Edits to a helical minibinder against guanylate kinase

The binder covers a broad surface of a fungal guanylate kinase, running from hydrophobic side chains on a helix and neighbouring strands, across an aromatic patch, to charged loops and helices at the edges. All structures and outcomes here are computed, with a model judging each interface, and none is measured.

Target sequence: MVGRPIVVSGPSGTGKSTLLKRLMGEYPDKFGFSISNTTRAPRQGEKDGVDYYFTSVEMFKKMIEKNEFIEWAQFSGNYYGTSIAAVKHVADVLKRTCILDIDMQGVKSVKQTDLNARFLFLSPPSIAELRKRLEGRGTETPESLEKRIAAATAEMEYAKTGAHDKIIVNDDLEKAYKEFKQFIFSEEV

Starting binder, 92 residues: QNAAYARFRAHRFFFRYANSLAERDDGDDIASRFAEAAASNSDREIVKLLVRSASPDLIEELRDMSEDELDALLRIFADSAREYLRRLRRSQ

Modelled complex:
Amino acid sequence: MVGRPIVVSGPSGTGKSTLLKRLMGEYPDKFGFSISNTTRAPRQGEKDGVDYYFTSVEMFKKMIEKNEFIEWAQFSGNYYGTSIAAVKHVADVLKRTCILDIDMQGVKSVKQTDLNARFLFLSPPSIAELRKRLEGRGTETPESLEKRIAAATAEMEYAKTGAHDKIIVNDDLEKAYKEFKQFIFSEEV
Amino acid sequence: QNAAYARFRAHRFFFRYANSLAERDDGDDIASRFAEAAASNSDREIVKLLVRSASPDLIEELRDMSEDELDALLRIFADSAREYLRRLRRSQ
């Protein structure tokens, strides 16, 4: 059975991509990702519905007006976006559980939709541990380090409001992955 | 499935960067520099622009990207910038 979309969020450096890649390796046919809309012209070899949903500017703007995007951006005169329909397509047509690896603003956006997503937050053990890790790299100025910590603090404060269905603290990869799988597959019981 | 995740992750970076650029006073100047980098087919110049202009958390994400993810990202920037440059030249 195809599950509800799963939104995974959390500060950078908490191991989200590691857990997701491991999950996809263990279950190669269970999960999928949405394809973006764009208003740029297709390049040679690109196929609609595979590389992008190639969308006219007129239609893209209508979709914005109708709140049909989870998020969108403009760059170099072209629009790009993640549509609600593209997320639904993963379940309805591809028959896979859609994964959305997104930030705090993306979480807020998905909550405004009819996607009925499930929300997981992956947390470092503490802000102190995150700071220690970043300082140990020696690549940050004091100013950039404090900006990184402030951003992570804001995400963790948002998680404390109960915005997510599950919070997993990644202090041990094997333990975190076990909790991750338990959350993802809990609705199949 | 790894290729699909690489494209998705690249687009997530692209959205975050593009939105941060839209809030900057120098955003149009930076976008023009991407067009120039695309015109010269220089991945090195695209990376240089990203490193000089992205927030620290986005730079950290670049460091965590695989070669396939980075290749996907650079293609997104180059293709978008090339289309923009072409339009500018026709309007001039």

Each variant is built on and compared with the working design, the best one so far.

1. Q: Binder Tyr5, in helix 1, rests against target Leu20, Lys21, Met24 and Phe33 and hydrogen-bonds to Asp101. Is Tyr5Leu predicted to improve or worsen binding? A: Neither; it looks neutral, and Tyr5 stays. Leucine still meets Leu20, Lys21 and Phe33, while binder Arg9 picks up a salt bridge to Asp101. Hydrophobic bulk here probably matters more than the hydroxyl.

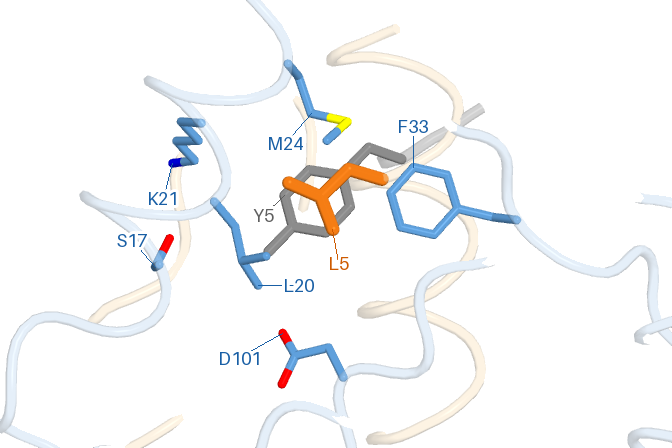
Tyr5Leu beside target Leu20, Lys21, Met24, Phe33 and Asp101, with the old side chain gray, the new one orange and target residues blue. Each close-up shows one of several predicted models, with close polar atoms joined by dashes; the text counts only contacts that most of the models share.

2. Q: Binder Glu69, in helix 5, forms a salt bridge with target Lys21. What does Glu69Tyr do to the predicted strength of the complex? A: Nothing notable, so it is not kept. Tyrosine finds no lasting partner on the target, which suggests the bridge contributes little.

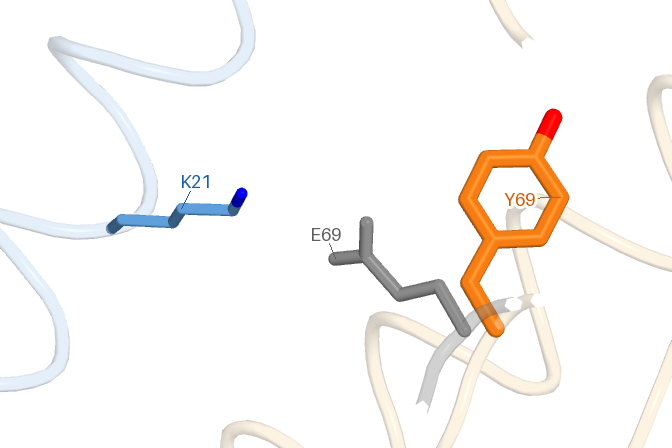
Glu69Tyr with target Lys21.

3. Q: Binder Asp57, in helix 4, only grazes target Ser12 and Arg148. In what direction, if any, would Asp57Gln move predicted binding? A: Upward, and the variant becomes the working design. Glutamine lies against Arg148, and binder Ala4 now touches target Phe33. The longer side chain may reach the arginine more easily, even without a negative charge.

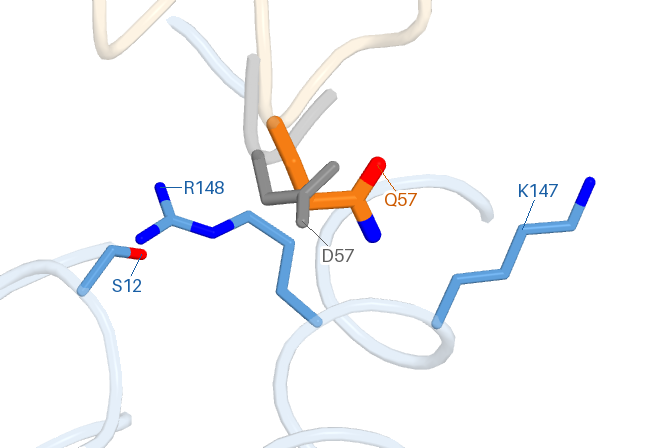
Asp57Gln with target Ser12, Lys147 and Arg148.

4. Q: Binder Tyr84, in helix 5, leans on target Ser76. Does the model expect gain, loss or no change from Tyr84Gln? A: Gain, so Gln84 joins Gln57 in the working design. Glutamine touches the same serine, and some contacts elsewhere drop away, including binder Ala4 with Phe33. A flexible polar side chain may suit this loop, but the contacts do not explain the gain.

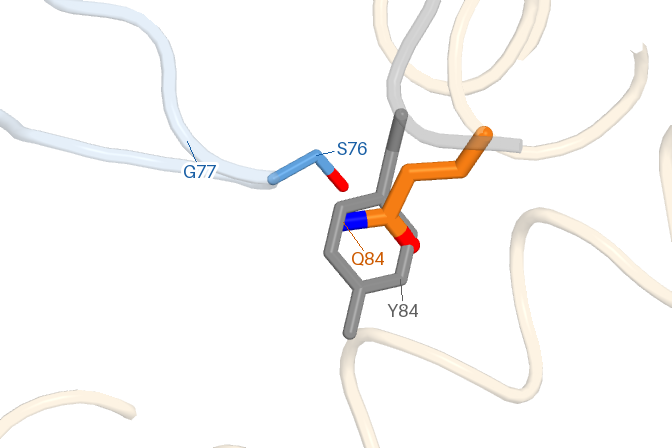
Tyr84Gln with target Ser76 and Gly77.

5. Q: Binder Phe14, in helix 1, sits against target Phe75 and Tyr80. Does Phe14His improve or worsen modelled binding? A: It worsens it greatly and is dropped. Histidine touches both rings too, but binder Asn19 loses its hold on target Trp72 and Ala73. A smaller, more polar ring is probably a poor match for this aromatic patch, even when its neighbours are the same.

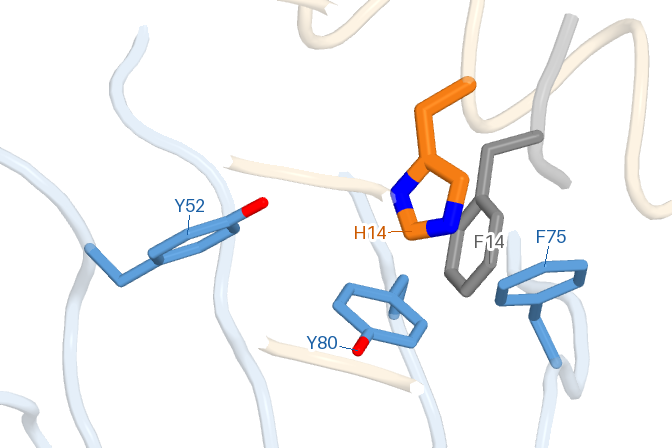
Phe14His with target Tyr52, Phe75 and Tyr80.

6. Q: Binder His11, in helix 1, touches target Ser36 and Tyr52 and hydrogen-bonds to the tyrosine. What does His11Arg do to the computed strength of the complex? A: It weakens it, so His11 stays. Arginine merely brushes Ser34 and Ser36, and hydrogen bonds from binder Tyr5, Arg7 and Asn19 disappear. The compact ring seems to fit this polar spot better than a long, charged chain.

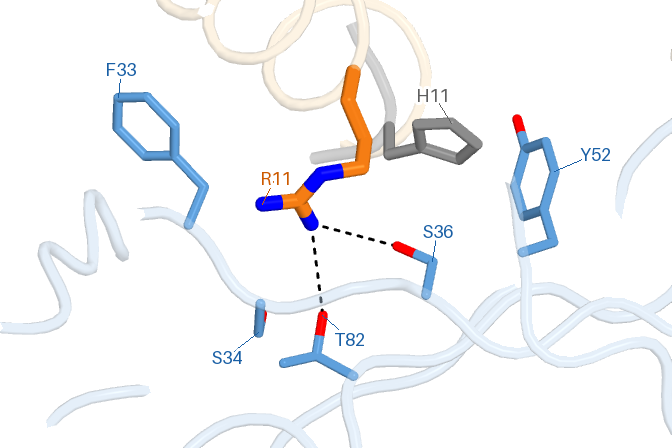
His11Arg with target Ser34, Ser36 and Tyr52.

7. Q: Binder Asn19, in helix 1, hydrogen-bonds to the backbone of target Trp72 and touches Ala73. Which way, if any, would Asn19Gln move predicted binding? A: Downward, and it is set aside. Glutamine keeps the hydrogen bond, but both it and binder Phe15 lose touch with Ala73. The extra methylene may hold the helix a little off this strand.

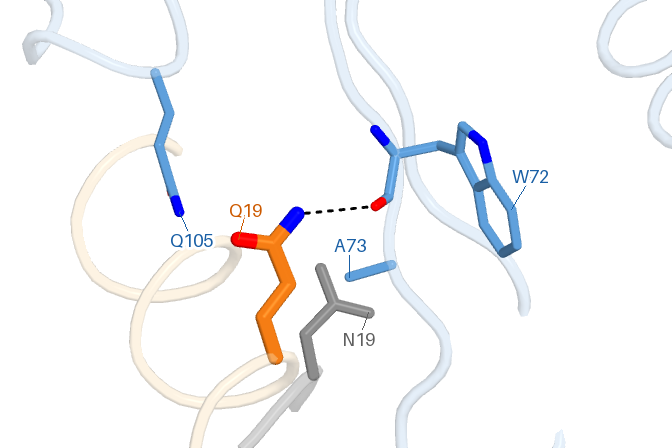
Asn19Gln with target Trp72, Ala73 and Gln105.

8. Q: Binder Glu69 still pairs with target Lys21. Is the forecast for Glu69Asp gain, loss or no change? A: No change, and glutamate remains. Aspartate keeps the charge but appears too short to sustain the salt bridge, which again seems dispensable.

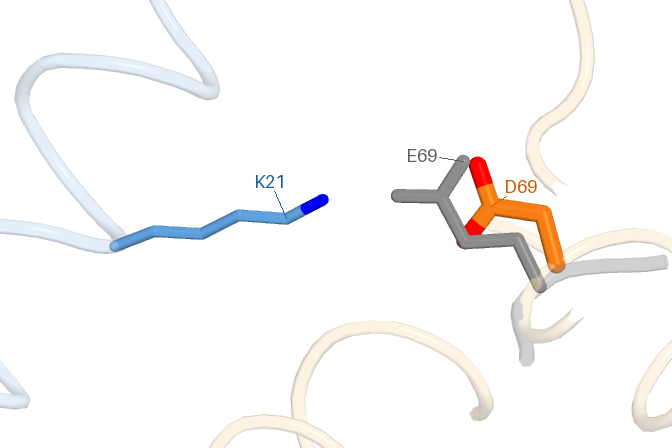
Glu69Asp with target Lys21.

9. Q: Binder Tyr5 lies in the patch around target Leu20 and Phe33 and bonds to Asp101. Binder Ala18 touches Phe75, Asn19 holds Trp72 and Ala73, and Ser80 meets Phe75 and bonds to Tyr80. Are Tyr5Phe, Ala18Met, Asn19Ser and Ser80Gln together predicted to improve or worsen binding? A: They worsen it sharply, and none is kept. Phe5 retains the hydrophobic contacts without the hydrogen bond, while Ser19 falls out of contact. Met18 additionally reaches Ala73, and Gln80 bonds to the backbone of target Phe75 and Ser76. Losing Asn19 or crowding Phe75 could be responsible, but the edits cannot be separated.

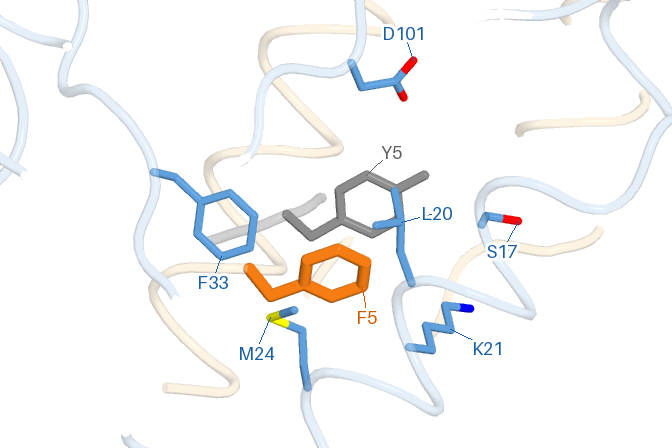
Tyr5Phe with target Leu20, Lys21, Met24, Phe33 and Asp101.

10. Q: What does Glu69Val, replacing the binder's salt-bridge partner for target Lys21, do to the modelled strength of the complex? A: Nothing notable, and the working design stands. Valine has no persistent target contact. With aromatic, short acidic and branched replacements all tolerated, this position appears to matter little.

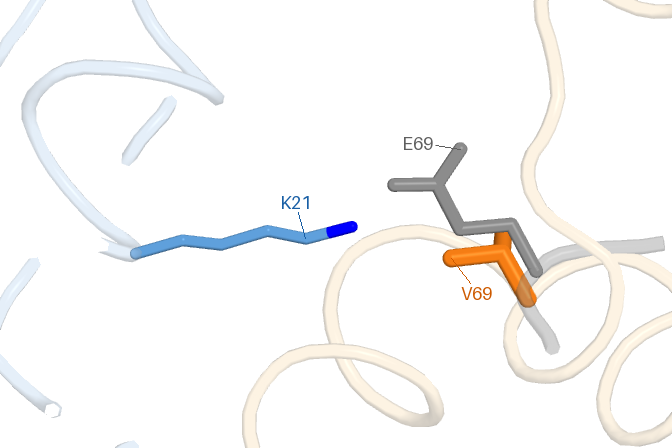
Glu69Val with target Lys21.

11. Q: Binder Asp64, in helix 4, makes a salt bridge with target Arg137. In what direction, if any, would Asp64Ser shift predicted binding? A: It stays put, so Asp64 remains. Serine loses contact with the target, while binder Gln1, Asp79 and Ser80 gain contacts elsewhere. The bridge is either minor or offset by those changes.

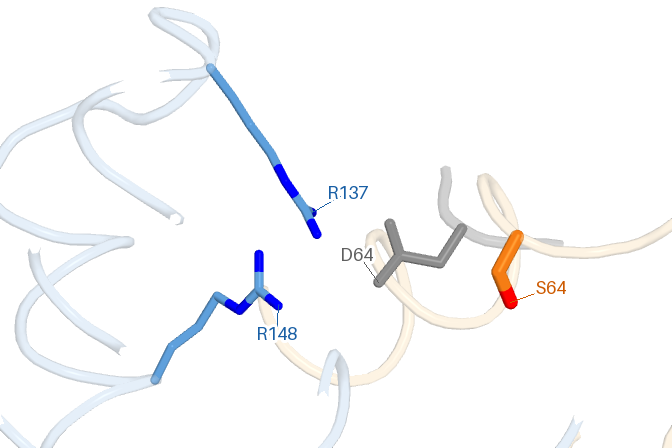
Asp64Ser with target Arg137 and Arg148.

12. Q: Binder Phe8 rests on target Phe33, Leu100 and Asp101; His11 on Ser36 and Tyr52; Phe14 on Phe75 and Tyr80; and Glu60 on Arg148, near Glu140. Is gain, loss or no change expected from combining Phe8Tyr, His11Arg, Phe14His and Glu60Asp? A: Loss, and the set is discarded. Tyr8 bonds to the Asp101 backbone but leaves Leu100, and Arg11 bonds to the backbone of Ser34 and Asp51. His14 keeps its aromatic neighbours, and Asp60 pairs with Arg137 and Arg148. His11Arg and Phe14His each hurt the prediction alone, making them likely causes, although this loss is milder than that from Phe14His by itself.

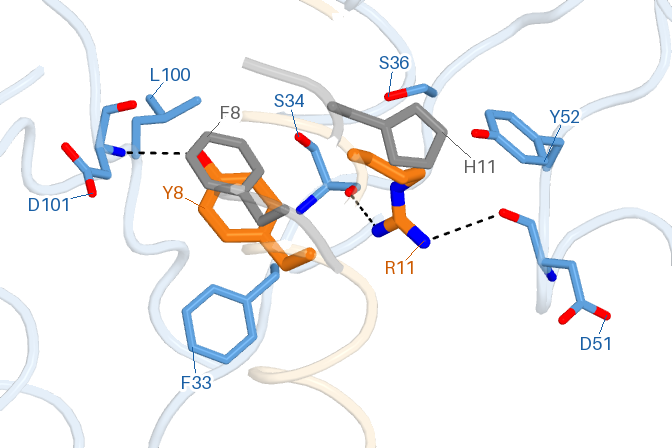
Phe8Tyr and His11Arg with target Phe33, Ser34, Asp51, Tyr52, Leu100 and Asp101.

13. Q: Binder Arg82, in helix 5, sits close to the like charge of target Arg43. Does Arg82Val improve or worsen computed binding? A: Neither, and it is not adopted. Valine touches Arg43 without repelling it, while binder Ser80 loses its bond to target Tyr80. The repulsion may have been mild, since long side chains can bend apart.

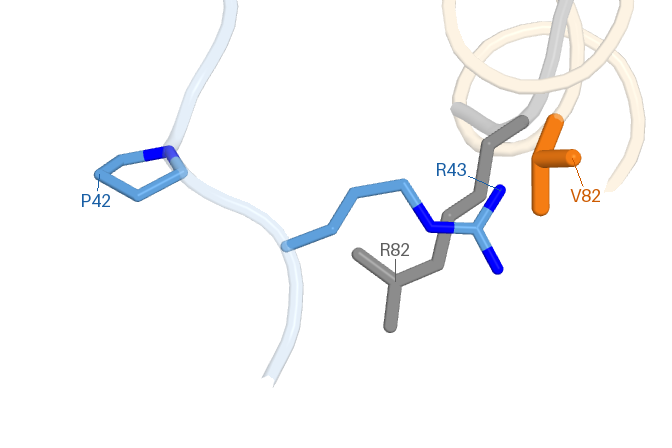
Arg82Val with target Pro42 and Arg43.

14. Q: Binder Arg12 pairs with target Glu71 and Asp103 and touches Ile102. Binder Phe15 covers Glu71, Ala73, Tyr80 and Gly81, Ala18 touches Phe75, and Asp64 pairs with Arg137. What do Arg12Pro, Phe15Tyr, Ala18Ser and Asp64Tyr do to the predicted strength of the complex? A: They weaken it severely and are dropped. The model cannot place this binder reliably, so its contacts are unknown. Proline is a natural suspect, because it removes the charge and tends to break helices, but no edit is isolated.

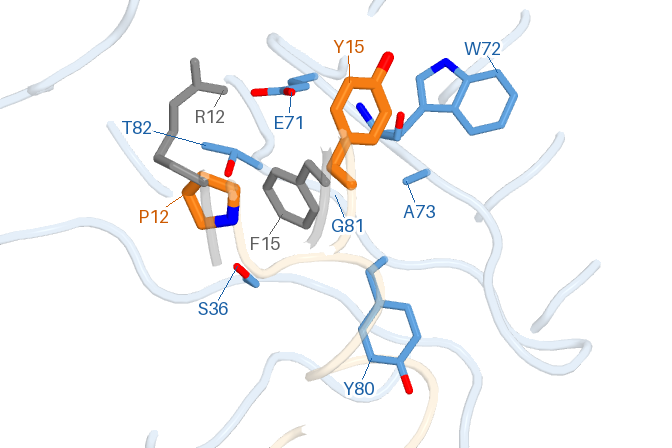
Phe15Tyr and Arg12Pro, laid onto the earlier design's pose, with target Glu71, Ala73, Tyr80 and Gly81.

15. Q: Binder Tyr5 spans target Ser17, Leu20, Lys21, Met24, Phe33 and Asp101, hydrogen-bonding to the last. Which way, if any, would Tyr5Asn move modelled binding? A: Steeply downward, so Tyr5 stays. Asparagine reaches only Phe33. Given that leucine is tolerated, the likely problem is a short polar group leaving a hydrophobic patch uncovered.

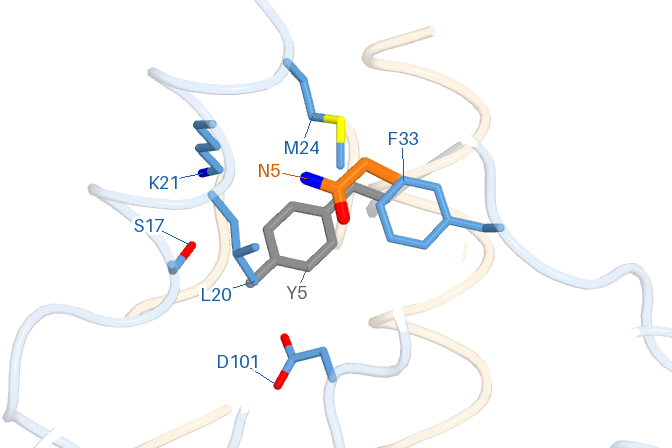
Tyr5Asn with target Leu20, Lys21, Met24, Phe33 and Asp101.

16. Q: Binder Asn2 skims target Lys21 and Met24, and Ala31, in helix 2, skims Phe75 and Ser76. Binder Phe8 meets Phe33, Leu100 and Asp101, while Phe15 covers Glu71, Ala73, Tyr80 and Gly81. Is the prediction gain, loss or no change for Asn2His, Phe8Tyr, Phe15Ile and Ala31Glu together? A: Gain, and all four enter the working design. His2 makes no lasting contact. Tyr8 keeps its neighbours and bonds to the Asp101 backbone, Ile15 adds Trp72, and Glu31 lies against Phe75 while bonding to the Ser76 backbone. Closer packing and backbone hydrogen bonds may both help, but no single edit can be credited.

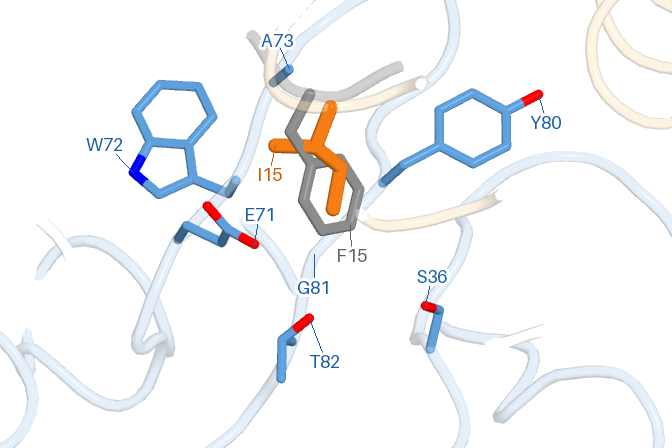
Phe15Ile with target Glu71, Trp72, Ala73, Tyr80 and Gly81.

17. Q: Binder Tyr5 rests on target Leu20, Lys21, Met24 and Phe33. Binder Arg9 sits near the like charge of Lys21, loop residue Ser66 grazes that lysine, and Ile76 grazes Tyr52. Are Tyr5Trp, Arg9Leu, Ser66Glu and Ile76Gln expected to improve or worsen binding? A: They worsen it and are left behind. Trp5 keeps the same neighbours, Leu9 has no stable partner, Glu66 pairs with Lys21, and Gln76 bonds to Tyr52. However, binder Tyr8 loses its packing against Leu100 and Asp101. The bulky tryptophan might displace it, though any of these edits could contribute.

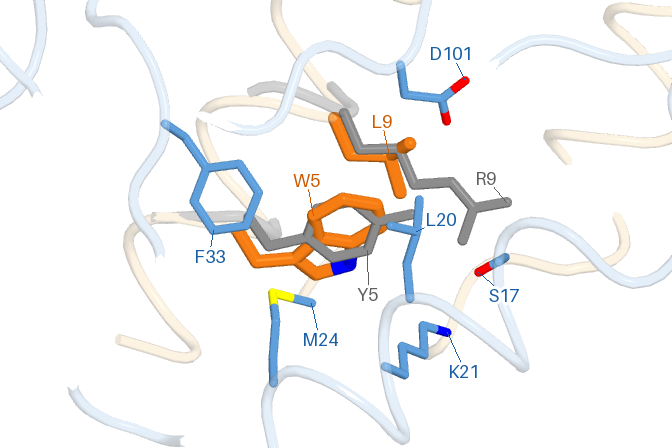
Tyr5Trp and Arg9Leu with target Leu20, Lys21, Met24 and Phe33.

18. Q: Binder Glu60, in helix 4, now touches target Ser12 and Gly13 and pairs with Arg137 and Arg148, close to acidic Glu140. What does Glu60Asp do to the predicted strength of the complex? A: Nothing notable, so Glu60 stays. Aspartate preserves both salt bridges and hydrogen-bonds to Ser12, suggesting that either acid can serve these arginines.

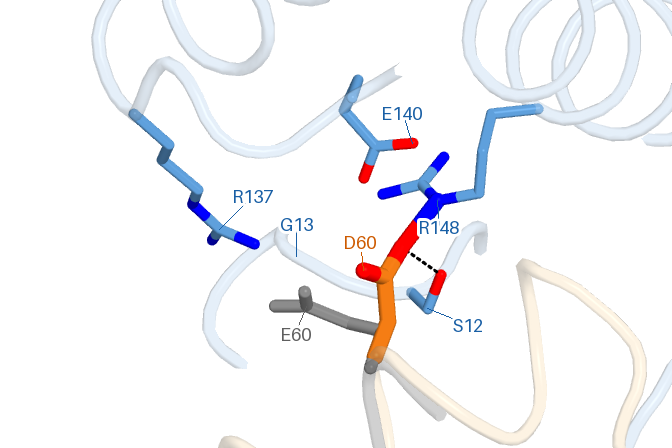
Glu60Asp with target Ser12, Gly13, Arg137, Glu140 and Arg148.

The best design overall is variant 16, carrying Asn2His, Phe8Tyr, Phe15Ile, Ala31Glu, Asp57Gln and Tyr84Gln. It is predicted to bind far better than the start, and its interface is modelled with confidence.

Final binder: QHAAYARYRAHRFFIRYANSLAERDDGDDIESRFAEAAASNSDREIVKLLVRSASPQLIEELRDMSEDELDALLRIFADSAREQLRRLRRSQ

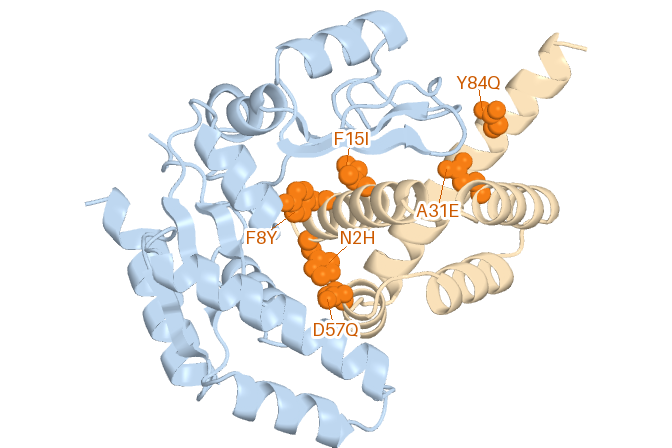
The whole final complex, with the target pale blue, the binder pale orange and side chains that differ from the start as orange spheres.

The predictions favor a binder anchored by helix 1. Position 5 needs hydrophobic bulk, such as tyrosine or leucine, against target Leu20 and Phe33. Position 14 favors phenylalanine against Phe75 and Tyr80, position 11 histidine beside Tyr52, and position 19 asparagine at the Trp72 backbone. Binder Tyr8 by Asp101, Ile15 by Ala73 and Glu31 by Ser76 belong to the best model, though they are supported only as a group.

Away from that helix, the predictions favor glutamine at binder position 57, near target Arg148, and at 84, beside Ser76. Either acid suits position 60, while the charges at 64, 69 and 82 appear optional. They argue against a small polar residue at 5, histidine at 14, longer replacements such as arginine at 11 or glutamine at 19, and, less certainly, proline within helix 1.